# Designing a minibinder for an Asp/Glu/hydantoin racemase

The target is an Asp/Glu/hydantoin racemase from Bacilli, or possibly one domain of it.

Target sequence: MKKIKIGLIHATMNSVAPIFESFSHHKEEIELVNFMDEGLIYELNETNIVSTRMIMRLADLAGRAVESDVDAILFTCSSFTPFVSKIADLISIPVLSSDISMLEKAVLENDFINVIATINAAGPTTEKMIQEIARKQKKEVKVRVQIINNAFNAIQNGDSARHDKLIREAINLIDESEAIVLAQYSMAPAITNISTEFKNVLTGPAVSTETIIKLAKKGVKIYES

The site is a mostly helical surface of nonpolar side chains bordered by charged ones. The binder has 63 residues and two helices.

Starting binder: MLERQAEILRRYAAEIAEALRALRSGDGDDEDREELEEELEELMAMLLIVLRFMLRDFRREAR

Predicted structure:
Amino acid sequence: MKKIKIGLIHATMNSVAPIFESFSHHKEEIELVNFMDEGLIYELNETNIVSTRMIMRLADLAGRAVESDVDAILFTCSSFTPFVSKIADLISIPVLSSDISMLEKAVLENDFINVIATINAAGPTTEKMIQEIARKQKKEVKVRVQIINNAFNAIQNGDSARHDKLIREAINLIDESEAIVLAQYSMAPAITNISTEFKNVLTGPAVSTETIIKLAKKGVKIYES
Amino acid sequence: MLERQAEILRRYAAEIAEALRALRSGDGDDEDREELEEELEELMAMLLIVLRFMLRDFRREAR
Repeated sequence: MKKIKIGLIHATMNSVAPIFESFSHHKEEIELVNFMDEGLIYELNETNIVSTRMIMRLADLAGRAVESDVDAILFTCSSFTPFVSKIADLISIPVLSSDISMLEKAVLENDFINVIATINAAGPTTEKMIQEIARKQKKEVKVRVQIINNAFNAIQNGDSARHDKLIREAINLIDESEAIVLAQYSMAPAITNISTEFKNVLTGPAVSTETIIKLAKKGVKIYES
Repeated sequence: MLERQAEILRRYAAEIAEALRALRSGDGDDEDREELEEELEELMAMLLIVLRFMLRDFRREAR
């Protein structure tokens, strides 16, 4: 039986392990292929702006995924989500941004959302998307953004324990009645080994994994007839 | 797909032409001009992206 091939478009190594873990329950039917440009996250952290050159580099990775005959494409970096739809318009197979499914759930269920990010660009980008989703649903949502740069520095230096600890500390300071969105895939491990019964914390890997698999299967079945 | 991409290409080309006409008219202040120049750069980058996808798909269909 031929596995469904999913192309993953990464801007940082930090997203790889979280998304691979999320797909681990689907190993019998799914093959993952990575397309990576690590320079994107460093450049983004330096400038806090997504440049046209970065968009072109991201599009090139997506093009290489198409050339590799993947069945669907998942972008794993939320800072580039505003540009994914433009790239998707050029591609015949399913394309999904890293966080859209998670953010739609957050807006549907909550009026006040805390965005926690570890890089400067990811916070405002996620807030803008939340507000756009809310506007389309004719709903008012209050958003608070917190950026934990020390957590990013920790994981870049190989200190994942400190990264996770700083994120958990930020989560613990937020009232348990308030929703929390972790803007980046790299942040999901911070809550993996703890009970989430006290906190309304949303992460992207699990929701995106299930969504892209459904989209990839639908695309295949459309032409099977 | 090539036909859909070609339609997208035509739209970007039209937007580029419109942005160039707006820059030539000079009706805005420096901030408005700067915004238009940034938009133009993005449109040109998107045009190149579309062409690269078209070339990739053309090559795949030719195989």

All structures and binding outcomes here come from computation rather than measurement. Each trial modifies the template, the best design so far, and its edits are discarded unless stated otherwise.

## The binder's two ends

Trial 1 combines Met1Trp, Val50Gln, Arg52Asn and Arg56Lys. Met1 rests on target Leu90, Ile91 and Ser92, and Val50 on Leu90. Arg52 grazes target Asp60, while Arg56 forms salt bridges with Asp60 and Glu67. This binder is predicted to underperform the template. Trp1 adds contacts with target Asp89 and Tyr223, but Lys56 bridges only to Glu67. The lost bridge may contribute, as may a long, polar glutamine against Leu90.

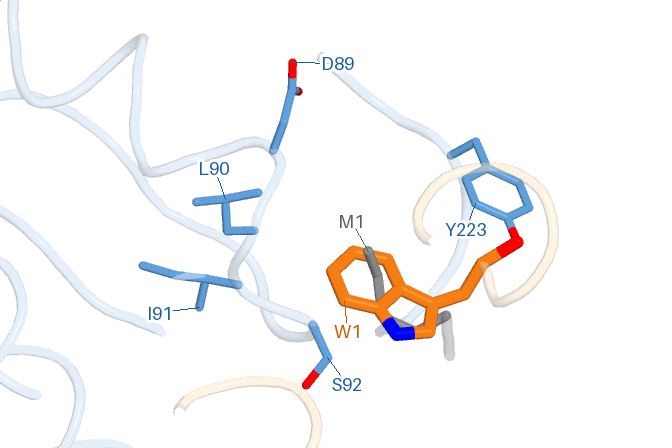
Met1Trp near target Asp89 to Ser92 and Tyr223, with the old binder laid onto the new pose, the old side chain gray, the new orange and target residues blue. The close-ups each come from a single predicted structure, whose polar contacts are dashed; only those that persist from model to model count as bonds in the text.

Trial 2 makes Ile8Leu and Arg60Trp. Ile8 lies against target Asp89 and Leu90, while Arg60 hydrogen-bonds to the target's Val66 backbone and pairs with Asp69. In brief, predicted binding is far worse. Leu8 only brushes Leu90, Trp60 finds no lasting partner, and the binder shifts, perhaps because both ends loosen together.

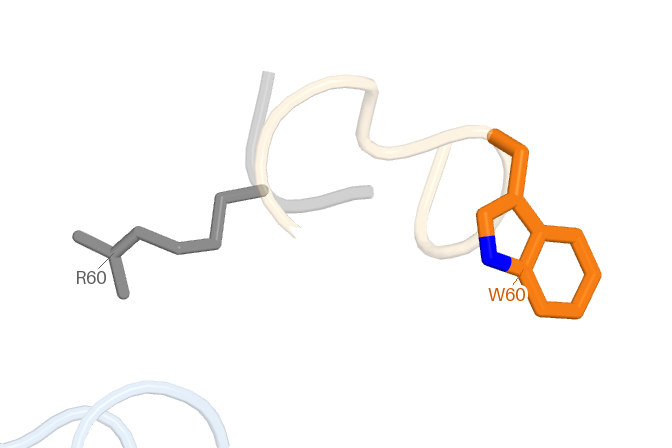
Arg60Trp, with the old binder overlaid on the new pose and no target residue near enough to draw.

Trial 3 pairs Met1Glu, at the contact with target Leu90, Ile91 and Ser92, with Glu41Gly, where the glutamate grazes target Thr52. The result is modelled as a much looser binder. It cannot be placed reliably on the target. Charge may suit the nonpolar patch poorly, and glycine may destabilize the second helix.

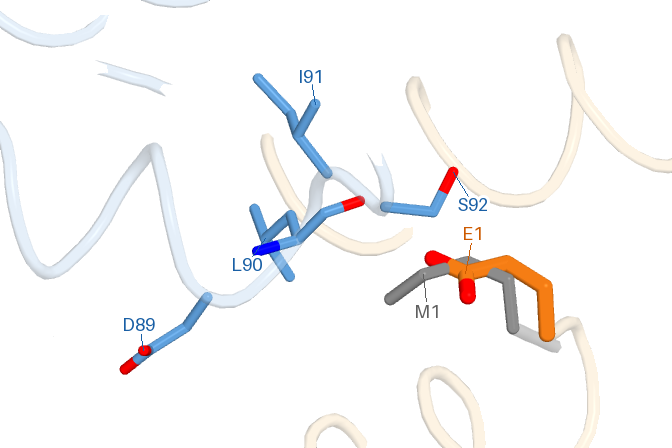
Met1Glu with target Asp89, Leu90, Ile91 and Ser92.

Trial 4 makes Arg4Gly and Arg56Glu. Arg4 skims target Asp89, and Arg56 pairs with target Asp60 and Glu67. Applied together, the edits are predicted to be detrimental. Glu56 loses both bridges and sits near the negative Glu67. Binder Arg52 takes over that partner, but apparently cannot compensate.

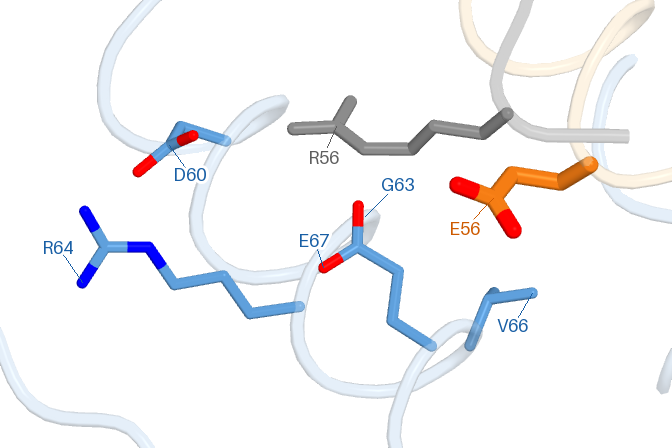
Arg56Glu among target Asp60, Arg64, Val66 and Glu67.

## The edges at target Thr52 and Asp89

Trial 5 introduces Glu41Asp and Glu42Leu. Both glutamates meet target Thr52, the first only faintly. The computed binding call is a gain, and this design becomes the template. Asp41 hydrogen-bonds to Thr52 while Leu42 lies against it, an arrangement that plausibly suits both threonine's hydroxyl and its methyl group.

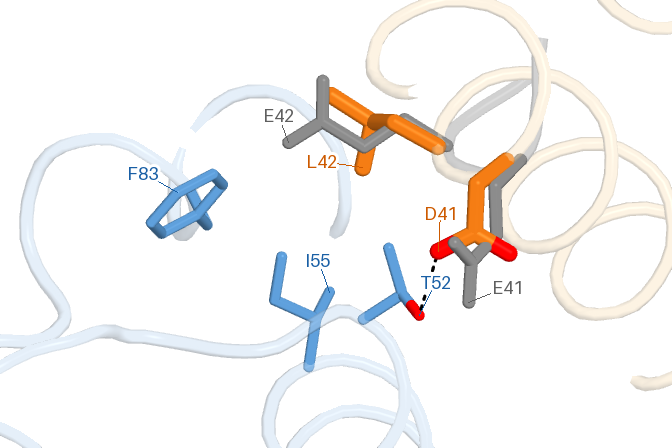
Glu41Asp and Glu42Leu near target Thr52, Ile55 and Phe83.

Trial 6 makes Ile8Arg, beside target Asp89 and Leu90, and Arg60Lys, at the salt bridge to target Asp69. The binder carrying them is expected to fall short of the template. Lys60 keeps its bridge and Arg8 adds one to Asp89. An exposed ion pair may not repay the loss of isoleucine's nonpolar surface.

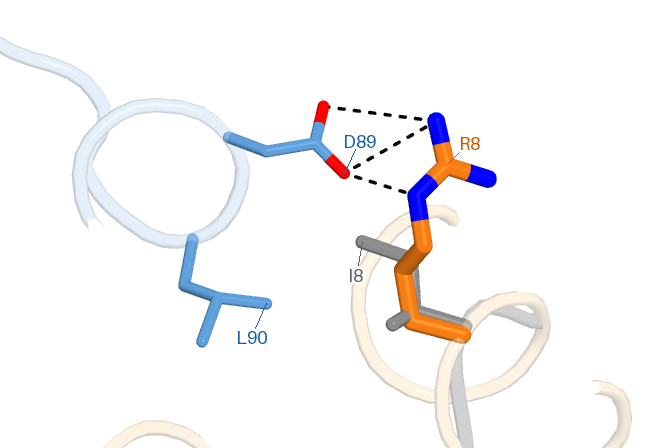
Ile8Arg beside target Asp89 and Leu90.

## The central face of the binder's second helix

Trial 7 combines Glu7Arg, Ser25Ala, Met46Phe and Leu48Ile. The first two positions have no stable target contact, while Met46 touches target Lys86 and Leu48 touches target Met56. In a word, the prediction is better, and all four edits enter the template. Phe46 reaches target Ile55 and Phe83 as well as Lys86, and the others gain no partners. Broader aromatic packing is a likely explanation, though it is not tested alone.

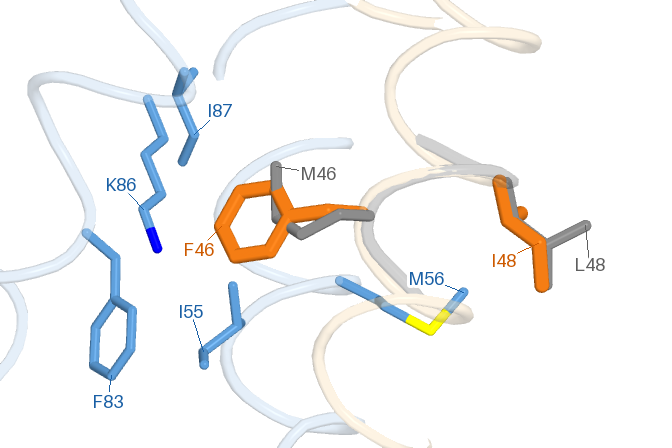
Met46Phe and Leu48Ile with target Ile55, Met56, Phe83 and Lys86.

Trial 8 makes Tyr12Trp and Ile49Phe. Tyr12 brushes target Lys86, and Ile49 sits on target Met56 and Ala59. This design is predicted to bind much more loosely than the template. No dependable bound arrangement emerges. The larger side chains may crowd the interface or the binder's own fold.

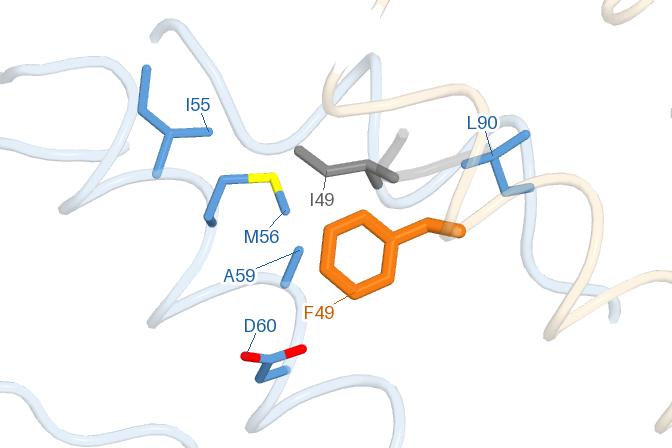
Ile49Phe with target Ile55, Met56, Ala59 and Leu90.

Trial 9 makes Asp41Glu, at the hydrogen bond to target Thr52, and Asp57Ser, where the aspartate grazes target Leu90. The edits are predicted to be roughly neutral, so the template stands. Glu41 makes the same hydrogen bond. Either acid seems to serve, which suggests that Leu42 matters more in trial 5.

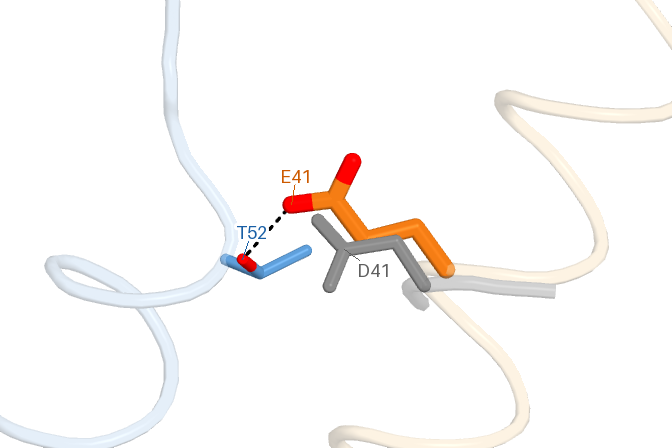
Asp41Glu beside target Thr52.

Trial 10 combines Leu42Lys, Ile49Val, Phe53Leu and Asp57Gly. Leu42 touches target Thr52, and Ile49 target Met56 and Ala59. Phe53 spans target Ala62, Gly63, Ile87, Leu90 and Ile91, while Asp57 skims Leu90. The computed call is a large loss, with no reliable placement of the binder. Two smaller nonpolar side chains may underfill the interface, although the lysine and glycine could also contribute.

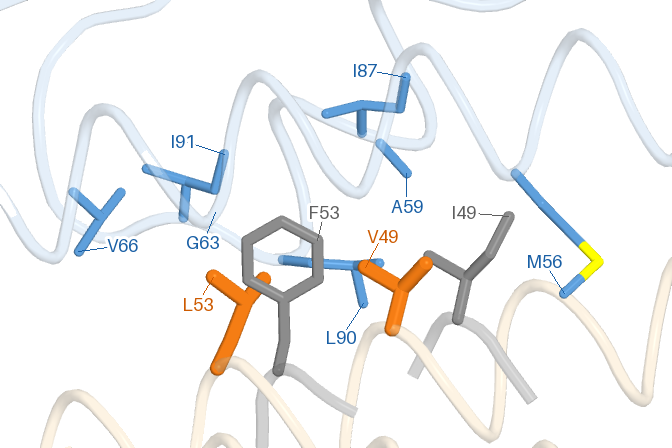
Phe53Leu and Ile49Val with target Met56, Ala59, Gly63, Leu90 and Ile91.

Trial 11 makes Leu42Glu and Ala45Leu. Both original residues touch target Thr52, and Ala45 also meets target Met56. This binder is predicted to perform far below the template. The replacements keep those partners, but Asp41 leaves Thr52 and Phe46 loses target Phe83. Bulk at position 45 may prop the helix away, while position 42 gives up its nonpolar character.

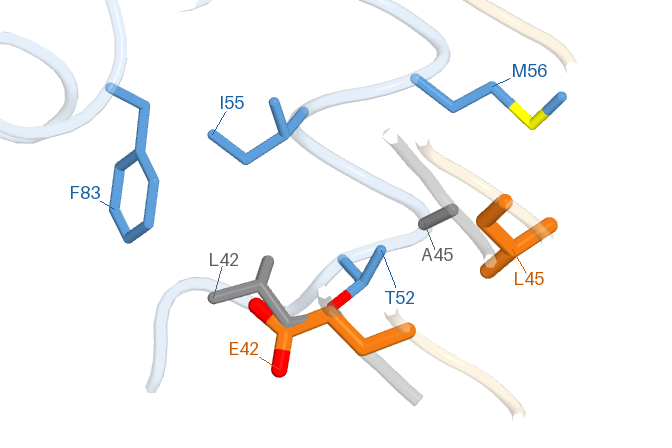
Ala45Leu and Leu42Glu near target Thr52, Ile55, Met56 and Phe83.

Trial 12 pairs Leu42Lys, on target Thr52, with Arg52Leu, where the binder's arginine only just reaches target Met56. Put simply, modelled binding is worse. Lys42 still meets Thr52, and Leu52 has no lasting partner. The contacts explain little, though the result fits a preference for leucine over charge at position 42.

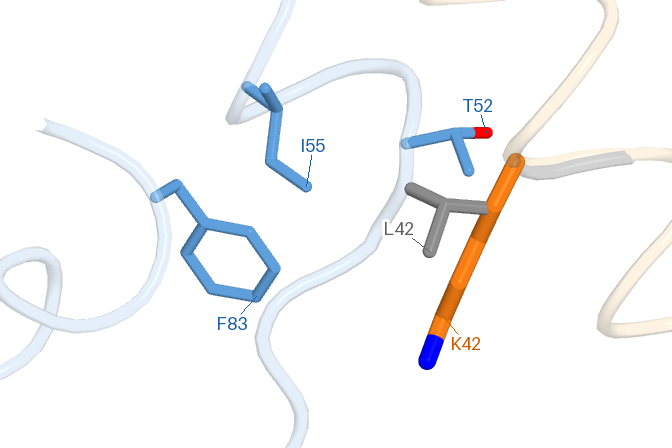
Leu42Lys near target Thr52, Ile55 and Phe83.

Trial 13 makes Ala45Leu, against target Thr52 and Met56, and Phe53Asn, in the patch around target Gly63 and Ile91. The expected result is a far looser binder. The binder moves, Asn53 hydrogen-bonds to target Ser92, and binder Gln5 loses its bond to the target's Leu90 backbone. New polar bonds apparently cannot offset losing the ring and enlarging position 45.

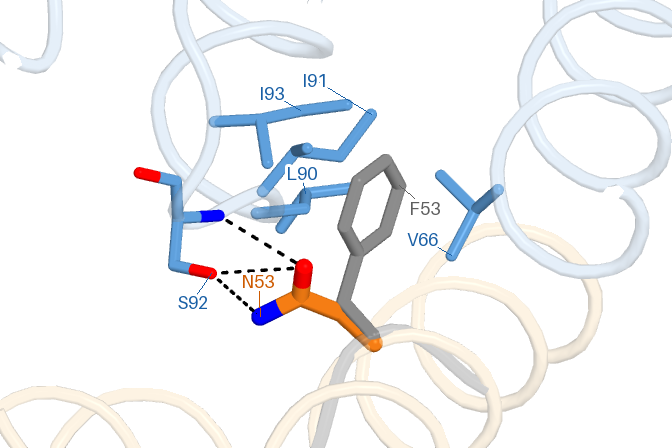
Phe53Asn near target Leu90, Ile91 and Ser92, with the old binder overlaid on the new pose.

## Target Leu90 and the acidic borders

Trial 14 combines Arg4Val, Phe53Ile, Arg56Phe and Asp57Val. In this template Arg4 pairs with target Asp89, and Arg56 with target Asp60 and Glu67. Phe53 covers its nonpolar patch, and Asp57 grazes target Leu90. Together the edits are predicted to be strongly detrimental. Ile53 reaches only Leu90, and neither Val4 nor Phe56 can form salt bridges, so packing and charge pairing probably both suffer.

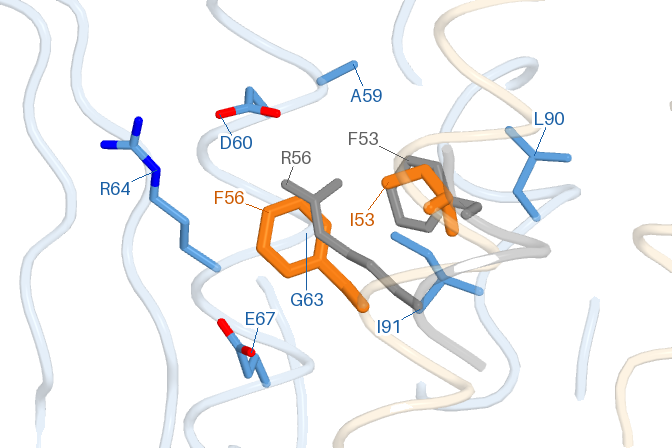
Phe53Ile and Arg56Phe among target Asp60, Gly63, Glu67, Leu90 and Ile91.

Trial 15 makes Arg4His, at the bridge to target Asp89, and Ala45Ser, facing target Thr52 and Met56. The predicted verdict is a large loss. His4 hydrogen-bonds to Asp89 without a salt bridge, and Ser45 retains only Met56. Weaker charge pairing, a hydroxyl in a snug nonpolar contact, or both may be responsible.

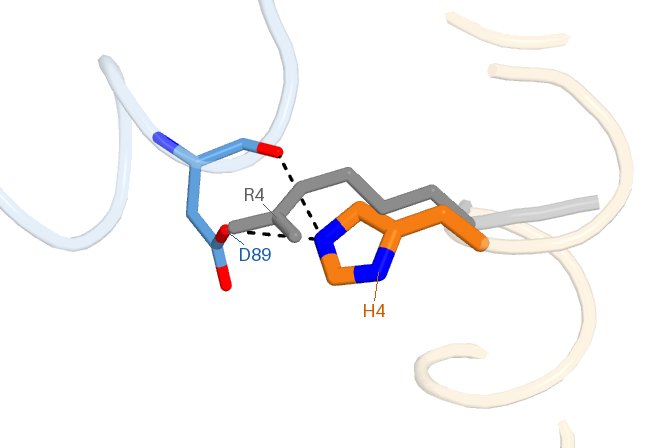
Arg4His beside target Asp89.

Trial 16 makes Val50Met and Asp57Leu. Val50 rests on target Leu90, which Asp57 only brushes. This binder is computed to trail the template by a wide margin. Met50 still touches Leu90 and Leu57 has no stable partner, while binder Met1 loses target Leu90 and Ser92. A longer side chain at position 50 may disturb neighbouring packing.

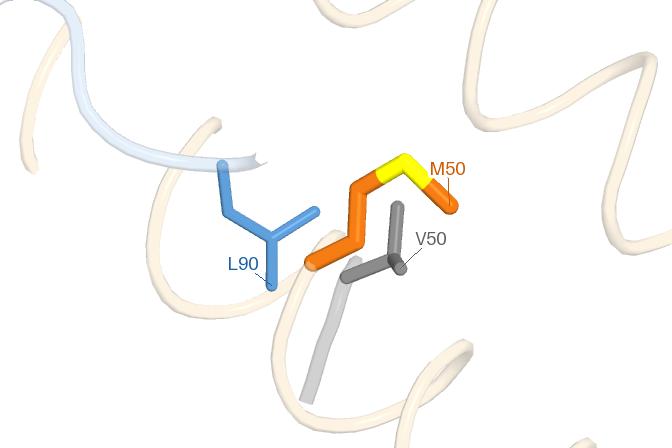
Val50Met beside target Leu90.

Trial 17 edits the same two neighbours of target Leu90 with Val50Thr and Asp57Thr. In short, predicted binding is better, and both edits join the template. Thr50 keeps Leu90, Thr57 makes no lasting contact, and Phe53 trades target Ile87 for Ala59. Threonine preserves valine's compact, branched shape, but the contacts do not explain the gain.

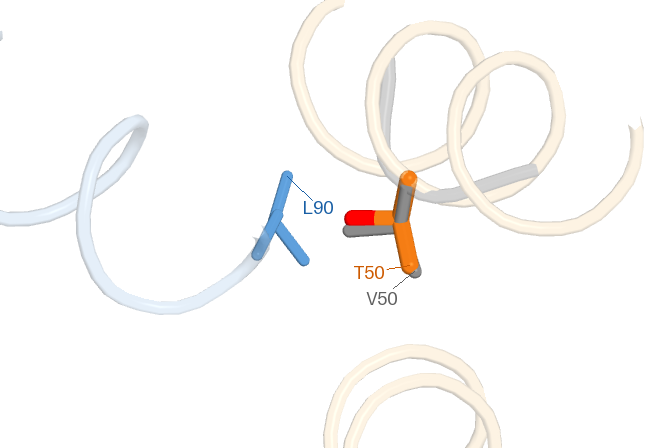
Val50Thr beside target Leu90.

Trial 18 combines Met1Trp, Asp41Tyr, Phe53Ile and Arg56His. Met1 and Phe53 share target Leu90 and Ile91, Asp41 bonds to target Thr52, and Arg56 bridges target Asp60 and Glu67. The product is modelled as a much looser binder. It shifts and gives up those interactions, with Ile53 now on target Gly63 and Val66, and His56 bonded to target Asp69. Several anchors probably fail together.

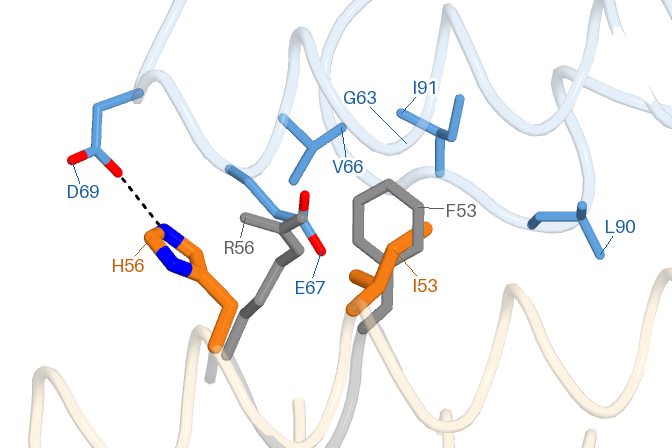
Phe53Ile and Arg56His near target Gly63, Val66, Glu67 and Asp69, with the old binder overlaid on the new pose.

## The whole interface

The best design comes from trial 17 and is predicted to bind far better than the start. It carries Glu7Arg, Ser25Ala, Glu41Asp, Glu42Leu, Met46Phe, Leu48Ile, Val50Thr and Asp57Thr.

Final binder: MLERQARILRRYAAEIAEALRALRAGDGDDEDREELEEELDLLMAFLIITLRFMLRTFRREAR

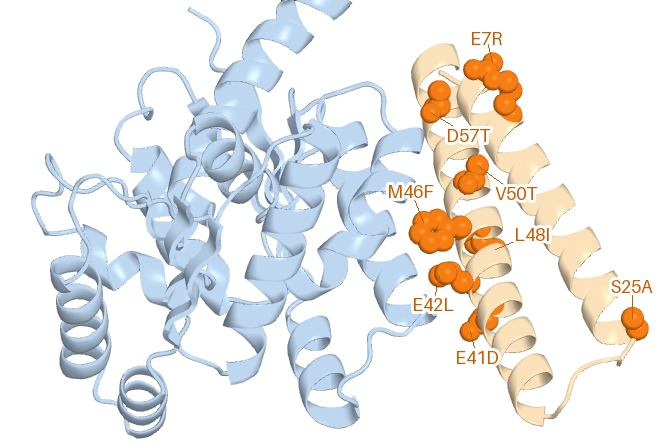
The final complex, with the target pale blue, the binder pale orange and side chains that differ from the start as orange spheres.

The predictions favor a largely nonpolar face on the binder's second helix. Leu42 meets target Thr52, small Ala45 and aliphatic Ile48 and Ile49 cover target Met56, Phe46 reaches target Ile55 and Phe83, and Phe53 spans the patch from target Ala59 to Ile91. Target Leu90 is well served by binder Met1, Gln5, Ile8 and a compact residue such as threonine at position 50. At the borders, they favor an acid at binder position 41 for target Thr52, and arginines at 4, 56 and 60 for the target's carboxylates.

The predictions disfavor charge at binder positions 1, 8 and 42, added bulk at 45, 49 and 50, removal of the ring at 53, and replacement of those arginines. Because every trial combines edits, these preferences remain inferences. Overall, the favored designs extend nonpolar packing while preserving the fit and the salt bridges around it.